Designing an antibody against a lysyl-tRNA synthetase

The target is lysyl-tRNA synthetase, the enzyme that attaches lysine to its tRNA, from the Microgenomates group. The sequence used may represent just one domain. Its site is a set of strands and adjoining loops, where exposed aromatic and aliphatic side chains lie among positively charged ones.

Target sequence: MASRLEEILKEREKKIETLKLMGIDLYPARSEKEAENREVVENFGKYEGKEMTLAGRIMAWREHGKLIFGQIQDQSGRIQLFIRADEMGSTDKEKQTIGFKDLELLDIGDFIQATGLVVKTRTGEVSLQVKEIKIPTRMKPSASGIWIS

Starting antibody Fv, heavy and light chains: VH: QVQLQQSGPGLVKPSQTLSLTCGISGDSVSSSDYAWNWLRQSPSRGLEWLGRTQYRSSWRNDYAVSMKSRITINPDTSRNQFSLQLNSVTPEDTAVYYCAREGGGSGSGPVEAFGVWGRGTLVTVSS VL: QSVLTQPPSASGTPGQRVTISCSGSSSINSNYYVNWYQQVPGKPPKLLIYYNDDRPSGVSDRFSGSKSGTSASLAISGLQSEDEADYYCEALNVFKPYDVFGGGTKLTVL

Predicted structure:
């Protein structure tokens, strides 16, 4: 139990260091989230085809070659991410976007921001077809030890 | 390893209902990782997708537009199988029928493709 | 009518590279991806390529796929006698539930 947890934490630290070397800000101050995930899922007709920025913690991440099916969860619920390699760019330090090849540096539980089109996939699952992924801005811990998140 | 075992009659009279069953070993028909499909193949029409059943929070069925007035696909979780019923058959429905597993976003292996197939069942529609 | 068109036949000699086309102006666009299947006589189809150019585990890297505009291609390099089979393309819309198959291409290895 402890050795497995230590291995998971070590691997996460390595991925975090790689992202830092690429110039990605891992502790952004805020997200650009436009709606709650449940609102989009339950009101698909209102959001269908619109480009939306949503955010949440990664709850599932399944890679299938040039496709990734993910789920992000905010306080309202989950929404599926439908990620196609051909619809995303490279990692961009200036935009602070993480490209398809570098998405393997993200882990379950990471908080991310995804921008894309609200769609239903061929299975009928309400999803965000992702164009960009960022780690949303967060406030850093204060010098007094008070945490703001 | 997953295997698909097809069963059902090889001869059906015109205007009757074609009924086939596909048994699943190595997976569950209710797994949210996969979808369960029927296809057919004939010399005149080639390969045709007929429909699918899948479980995603609830059961969802999709049917080819040309078939939707005559086709029913039913999962059976207690027997771990899924069936095809095709009503009002004619000789044009003569074909080799296949069941196939389609990978979903959460499954292993190829996604949104037919990676595992049954051996096929020739069904002849003739008086 | 939206139809996937494949040449009815193709041929090559051992060691050569053969390309099989799959085209459909309204059936293949940016929202479609293409799968390829091999079928040896008397057997069910076998998946060779999915999502335009990905290979399942266990499929030789002699098989490759590509998609451009309204057409897709399956290429077989280093042609071998066991490659003699029928080959089918399938187009899937990422947003709609139906699948469309091409008419198939009979590959003969001379």
């Amino acid at each position: 139990m402890a050795s497995r947890l230590e291995e998971i934490l070590k691997e996460r630290e390595k991925k975090i260091e790689t992202l830092k070397l690429m110039g990605i800000d891992l502790y952004p101050a805020r997200s650009e989230k436009e709606a709650e995930n449940r609102e989009v899922v339950e009101n698909f007709g209102k959001y269908e085809g619109k480009e939306m920025t949503l955010a949440g913690r990664i709850m599932a991440w399944r890679e299938h070659g040039k496709l990734i099916f993910g789920q992000i969860q905010d306080q309202s619920g989950r929404i599926q991410l439908f990620i196609r390699a051909d619809e995303m760019g490279s990692t961009d330090k200036e935009k602070q976007t993480i490209g398809f090849k570098d998405l393997e540096l993200l882990d379950i539980g990471d908080f991310i921001q995804a921008t894309g089109l609200v769609v239903k996939t061929r299975t009928g699952e309400v999803s965000l077809q992702v164009k960009e992924i960022k780690i949303p801005t967060r406030m850093k811990p204060s010098a007094s030890g008070i945490w703001i998140s | 390893q997953v295997q698909l075992q097809q069963s059902g009659p090889g001869l059906v009279k015109p205007s009757q209902t074609l009924s086939l069953t596909c048994g699943i070993s190595g997976d569950s028909v209710s797994s949210s990782d996969y979808a369960w499909n029927w296809l057919r193949q004939s010399p005149s029409r080639g390969l045709e997708w007929l429909g699918r059943t899948q479980y995603r929070s609830s059961w969802r069925n999709d049917y080819a537009v040309s078939m939707k007035s005559r086709i029913t696909i039913n999962p059976d979780t207690s027997r771990n199988q899924f069936s095809l019923q095709l009503n009002s058959v004619t000789p044009e429905d003569t074909a080799v029928y296949y069941c196939a597993r389609e990978g979903g976003g959460s499954g292993s292996g190829p996604v949104e493709a037919f990676g595992v197939w049954g051996r096929g069942t020739l069904v002849t529609v003739s008086s | 009518q939206s139809v996937l068109t494949q040449p009815p036949s193709a041929s090559g000699t051992p060691g050569q590279r053969v390309t099989i086309s799959c085209s459909g102006s309204s059936s293949i666009n940016s929202n479609y991806y293409v799968n390829w299947y091999q079928q040896v006589p008397g057997k069910p189809p076998k998946l060779l390529i999915y999502y335009n150019d990905d290979r399942p585990s266990g499929v030789s890297d002699r098989f490759s796929g590509s998609k451009s505009g309204t057409s897709a291609s399956l290429a077989i390099s280093g042609l071998q006698s066991e490659d003699e089979a029928d080959y089918y393309c399938e187009a899937l819309n990422v947003f709609k539930p139906y699948d469309v198959f091409g008419g198939g291409t009979k590959l003969t290895v001379l």

Numbering runs sequentially along each chain, and residues not marked heavy or light belong to the target. Every structure and binding verdict here is a prediction from a modeled interface, not a measurement.

At the start, CDR-H3 and CDR-L3 surround R122, with salt bridges from heavy E102 and light D99. CDR-L3 also covers F82 and V119, while CDR-H3 and CDR-L2 meet the stretch from H64 to L67. Each variant is built on and compared with the template, the best design so far.

Which better describes the light Y51I variant: a stronger binder than the template, or a weaker one? A stronger one, by prediction. The CDR-L2 tyrosine lies against K66 and L67, whereas isoleucine keeps only L67, which light Y33 now touches too. Heavy E112 loses contact with R122. A compact aliphatic side chain probably suits the leucine and leaves room for its neighbor. This variant becomes the template.

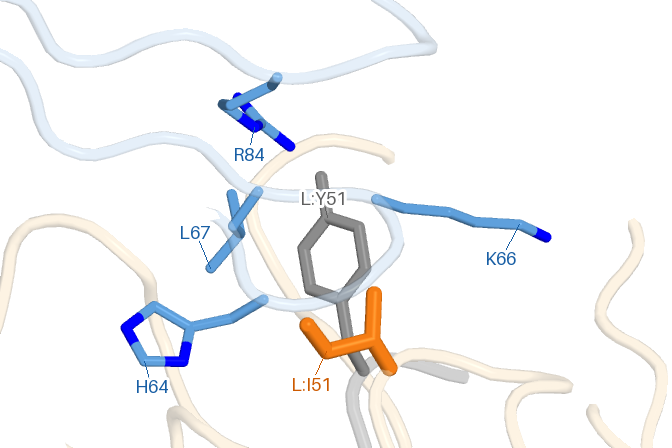
Light Y51I near H64, K66, L67 and R84, with the old side chain gray, the new one orange and target residues blue. Dashes in these pictures mark polar contacts in a single prediction; the description keeps to bonds found in a majority of the models.

Following heavy G105D, how does the binder compare with the template? It is predicted to bind comparably. The CDR-H3 glycine hydrogen-bonds to H64 through its backbone. Aspartate instead rests against F69 and hydrogen-bonds to Q80, and heavy E112 returns to R122. The exchange seems to come out even, so the template stays.

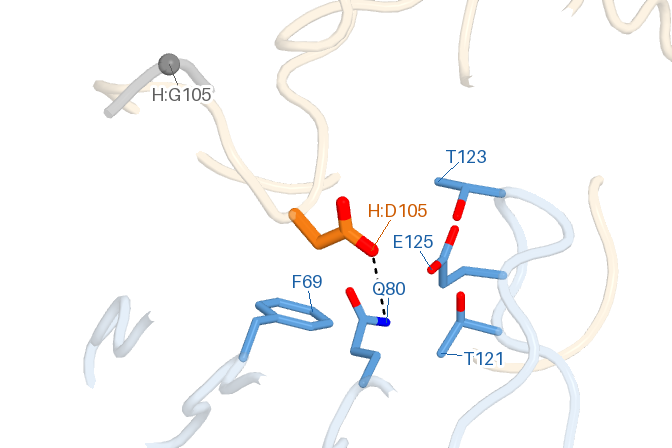
Heavy G105D with F69, Q80, T121, T123 and E125, the old binder overlaid on the new pose.

Is the light K96S variant predicted to bind more strongly? No, it appears to bind more weakly. The CDR-L3 lysine makes a backbone hydrogen bond to R122, which serine only grazes. The bond from heavy R60 to T123 and the salt bridge from light D53 to K66 also disappear. Serine has the same backbone atoms, so the effect may be indirect, through how the loop sits. The mutation is dropped.

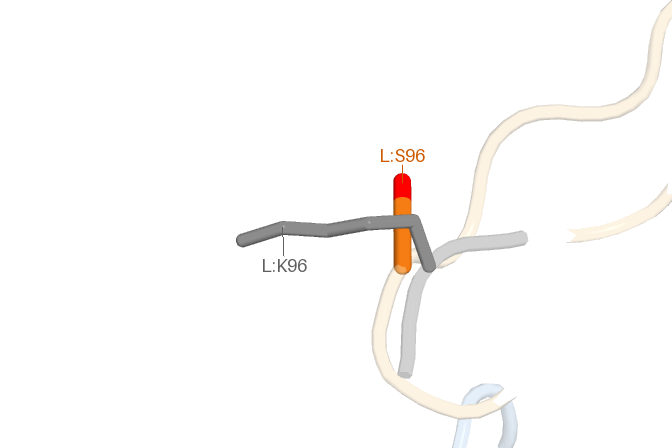
Light K96S, with no target residue near enough to draw.

Should I expect heavy R60G with light I51H to boost binding? No, expect a steep decline. In the template, heavy R60 in CDR-H2 hydrogen-bonds to the T123 backbone and light I51 touches L67. Glycine removes a side chain, and histidine brings polarity to a hydrophobic contact. The variant cannot be placed reliably on the target, and neither mutation can be singled out. Both are discarded.

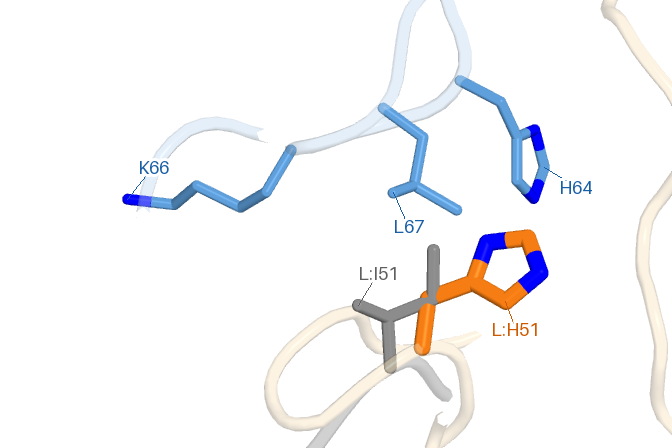
Light I51H beside H64, K66 and L67.

Is the variant with light F95H and light P97I a stronger binder? No, it is predicted to be far weaker. Light F95 nestles against F82, V119 and Q129, while light P97 only brushes R122. The new binding arrangement is uncertain. A more polar ring may suit this largely hydrophobic patch poorly, and losing proline may loosen CDR-L3. The template is unchanged.

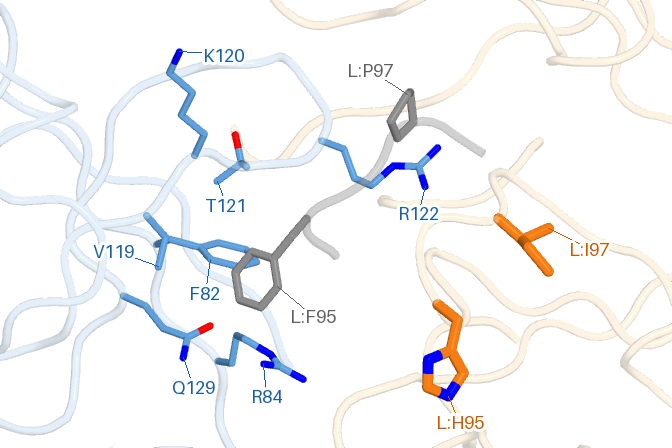
Light F95H and P97I overlaid on the earlier pose, with F82, R84, V119, K120, T121, R122 and Q129.

Does the variant with heavy G105D and light D54M gain or lose affinity? It gains predicted affinity. Heavy D105 again gives up the glycine's bond to H64, this time touching F69 and hydrogen-bonding to Q80 and T123. In CDR-L2, an aspartate that skims G65 and K66 becomes a methionine lying against H64. Heavy E112 regains R122, while light D53 loses its salt bridge to K66. Since heavy G105D alone is neutral, the methionine probably contributes, perhaps by covering the histidine ring, though the two may work together. Both enter the template.

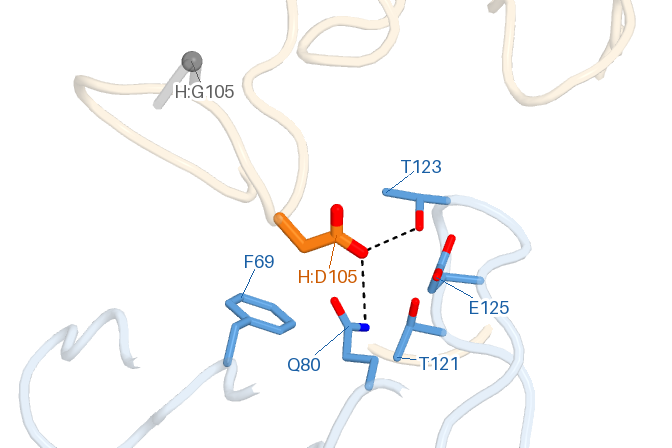
Heavy G105D with F69, Q80, T121, T123 and E125, the old binder superimposed on the new pose.

Is light F95Q better described as strengthening or weakening binding? Weakening it greatly, in the model. Glutamine holds no consistent contact in place of the ring's fit against F82, V119 and Q129. The antibody repositions, losing the salt bridge from heavy R56 to E125 and the bond from heavy D105 to Q80. This single mutation suggests that the phenylalanine anchors the wider interface, and the template retains it.

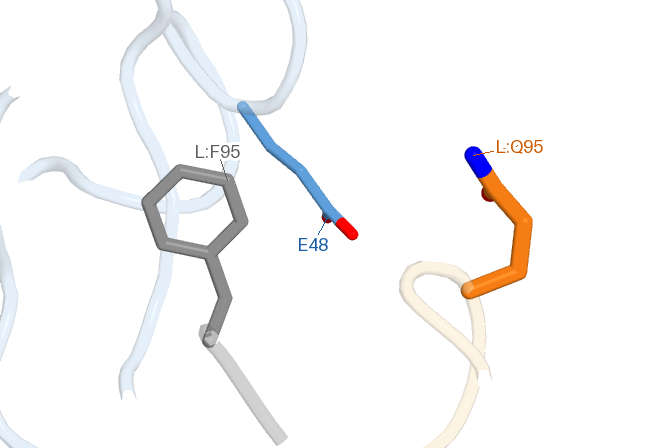
Light F95Q and E48, with the old binder overlaid on the new pose.

Following heavy D105R and light Y33F, how does the binder compare? It is predicted to bind worse. Arginine keeps F69 and T123 and adds hydrogen bonds to T121 and, through backbone, R62, but it loses Q80. In CDR-L1, phenylalanine touches L67 just as tyrosine does. Extra positive charge at an already basic site could be the cost, as could the missing hydroxyl. Neither mutation is kept.

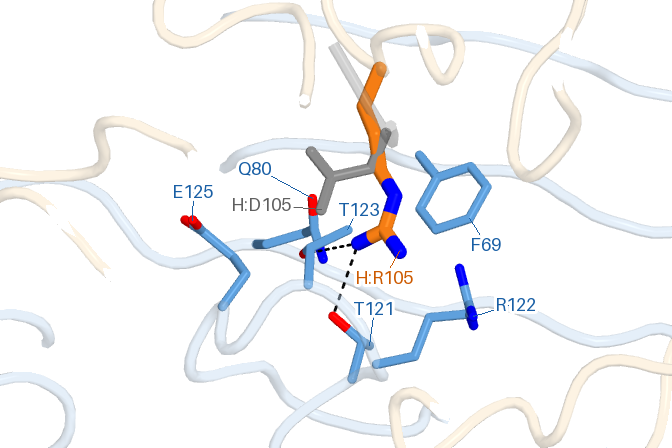
Heavy D105R among F69, Q80, T121, R122, T123 and E125.

Is the variant with heavy Q54N and light V94D predicted to bind more strongly? No, it appears to bind much more weakly. Heavy Q54 in CDR-H2 hydrogen-bonds to the T123 backbone, and light V94 sits against F82 while pairing backbones with R122. No dependable pose emerges for the variant. Asparagine may be too short, or aspartate may resist burial beside F82. The template stands.

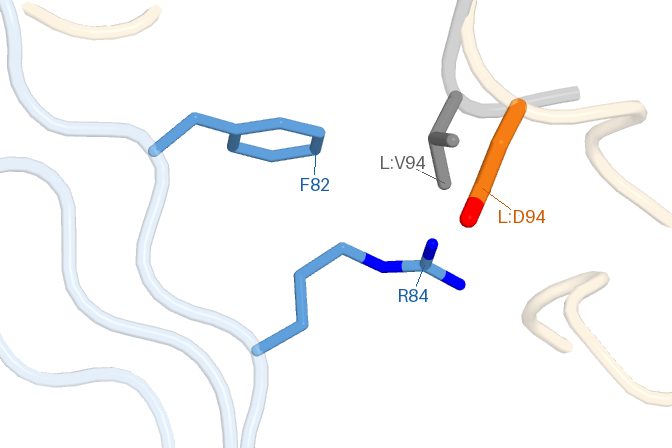
Light V94D overlaid on the earlier pose, with F82 and R84.

Should I expect heavy G109L to boost binding? No, expect a decline. This CDR-H3 glycine hardly reaches H64, while leucine presses against both H64 and F69. However, heavy D105 loses its packing with Q80, and heavy E112 its packing with R122. The added bulk apparently disturbs the loop more than it helps, so glycine stays.

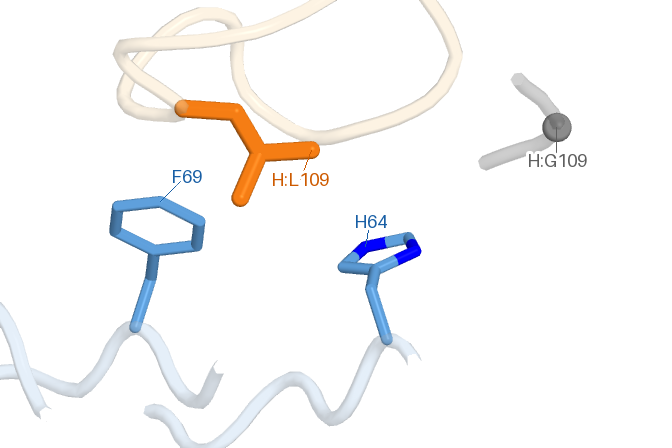
Heavy G109L with H64 and F69, the old binder overlaid on the new pose.

Is the heavy E102Q variant a stronger binder? No, it is predicted to bind about as well. The CDR-H3 salt bridge to R122 fades to a glancing contact, and the Q80 bond of heavy D105 and the R122 packing of heavy E112 go too. New backbone hydrogen bonds from light P97 and Y98 to R122 may compensate. The template keeps its glutamate.

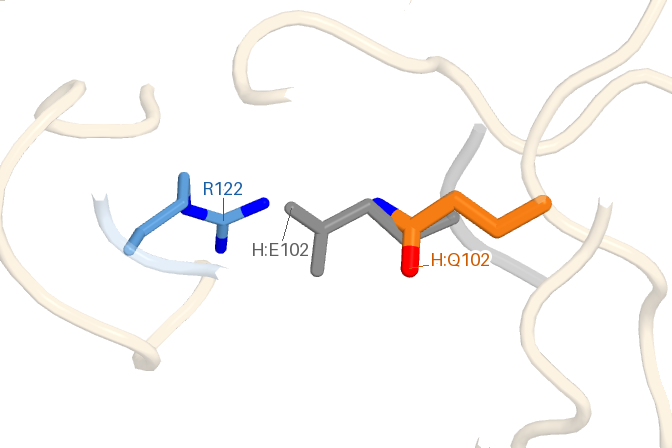
Heavy E102Q beside R122.

Does the variant with light F95L and light P97T gain or lose affinity? It suffers a large predicted loss. Leucine leaves F82, V119 and Q129 and merely grazes E48, and threonine loses the proline's faint touch on R122. The antibody settles differently, with heavy S106 reaching R62 and heavy D105 leaving Q80. Hydrophobicity without a ring may not suffice, though the lost proline clouds that reading. Both mutations are set aside.

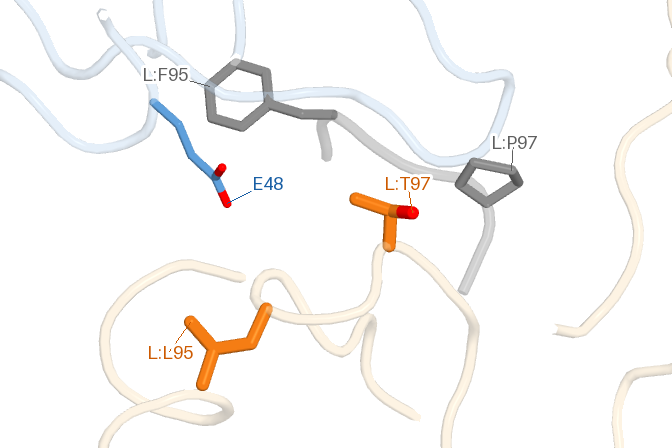
Light F95L and P97T with E48, the old binder overlaid on the new pose.

Which better describes the variant with heavy R60E and heavy E112D: stronger or weaker? Stronger, by prediction. Heavy R60 bonds to the G124 backbone in the template, whereas glutamate only skims T123. The shorter aspartate in CDR-H3 gives up F69 but keeps its salt bridge to R122. Heavy R56 gains a bond to the T123 backbone and closer contact with E125, and heavy D105 reaches T121. Less positive charge or a snugger fit around this loop could explain the gain. The pair joins the template.

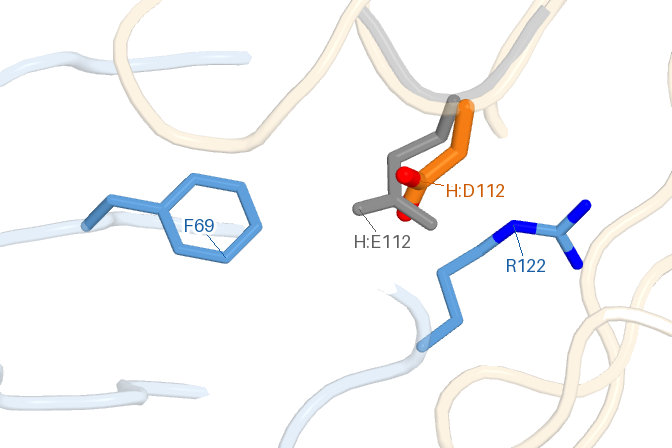
Heavy E112D with F69 and R122.

Following heavy G104T and light K96S, how does the binder compare? It is predicted to bind far worse. Heavy position 104, in CDR-H3, trades a faint contact with T123 for one with H64, while light S96 preserves the lysine's backbone bond to R122. Heavy R52 and Q54 lose their bonds to the backbones of R122 and T123, and heavy D105 leaves F69. The damage appears to spread beyond the mutated positions, and neither change is kept.

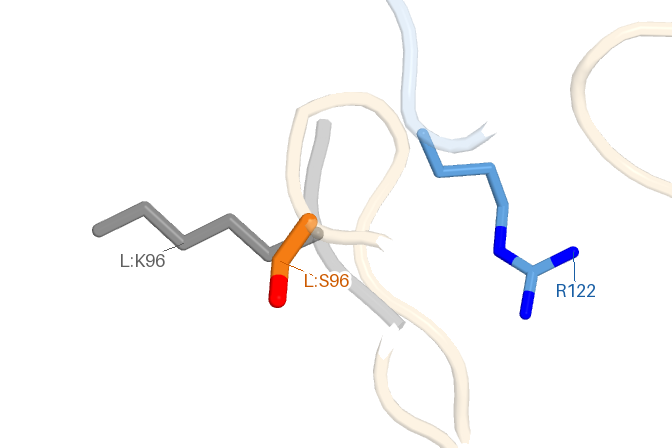
Light K96S beside R122.

Is heavy G104T alone predicted to strengthen binding? No, it appears to weaken it sharply, so it is enough to explain the previous loss. Again the slight contact moves from T123 to H64. Heavy P110 comes against F69 and T121, while heavy D105 leaves F69 and heavy R52 loses its bond to R122. Threonine's branched side chain probably forces CDR-H3 out of a shape that glycine allows. The template stays.

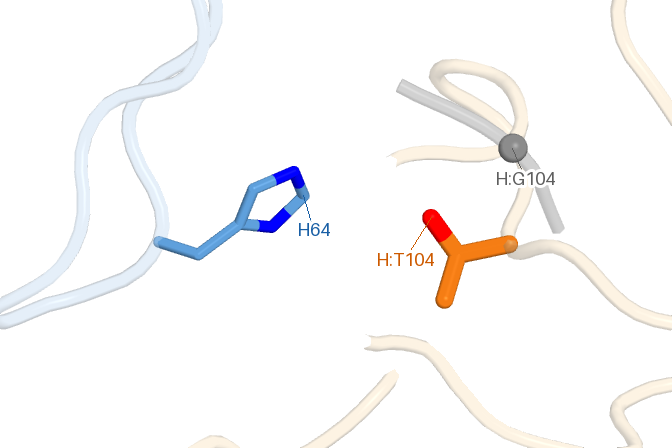
Heavy G104T and H64, with the old binder overlaid on the new pose.

The best design overall carries heavy R60E, G105D and E112D with light Y51I and D54M. It is predicted to bind far better than the start, with moderate confidence in the modeled interface.

Final sequences: VH: QVQLQQSGPGLVKPSQTLSLTCGISGDSVSSSDYAWNWLRQSPSRGLEWLGRTQYRSSWENDYAVSMKSRITINPDTSRNQFSLQLNSVTPEDTAVYYCAREGGDSGSGPVDAFGVWGRGTLVTVSS VL: QSVLTQPPSASGTPGQRVTISCSGSSSINSNYYVNWYQQVPGKPPKLLIYINDMRPSGVSDRFSGSKSGTSASLAISGLQSEDEADYYCEALNVFKPYDVFGGGTKLTVL

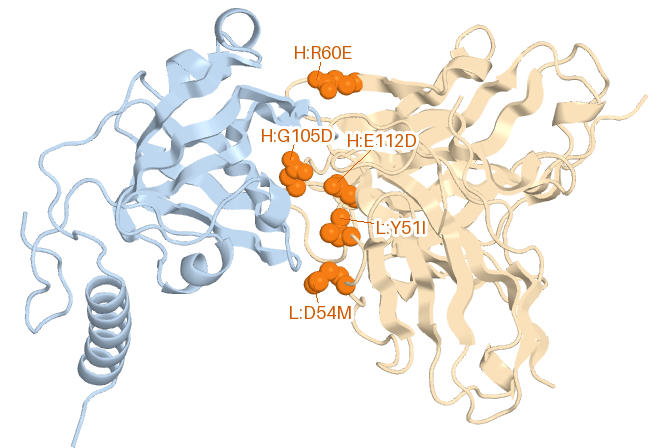
The final complex, with the target pale blue, the binder pale orange and side chains that differ from the start as orange spheres.

What does this target want from a binder? The predictions favor surrounding R122 with acidic side chains, at heavy D112, heavy E102 and light D99, although glutamine is tolerated at heavy 102. Backbone bonds from light N93, V94 and K96 complete that grip, while heavy R52, Q54 and R56 hold the backbone of the same target loop. Heavy D105 supplies a short polar partner for Q80, T121 and T123.

Hydrophobic contacts carry much of the rest: phenylalanine at light 95 against F82 and V119, valine at light 94 against F82, isoleucine at light 51 against L67, and methionine at light 54 against H64. The predictions argue against replacing light F95, shortening light K96 to serine, or adding bulk at heavy G104 and G109, where new contacts come at the expense of existing ones.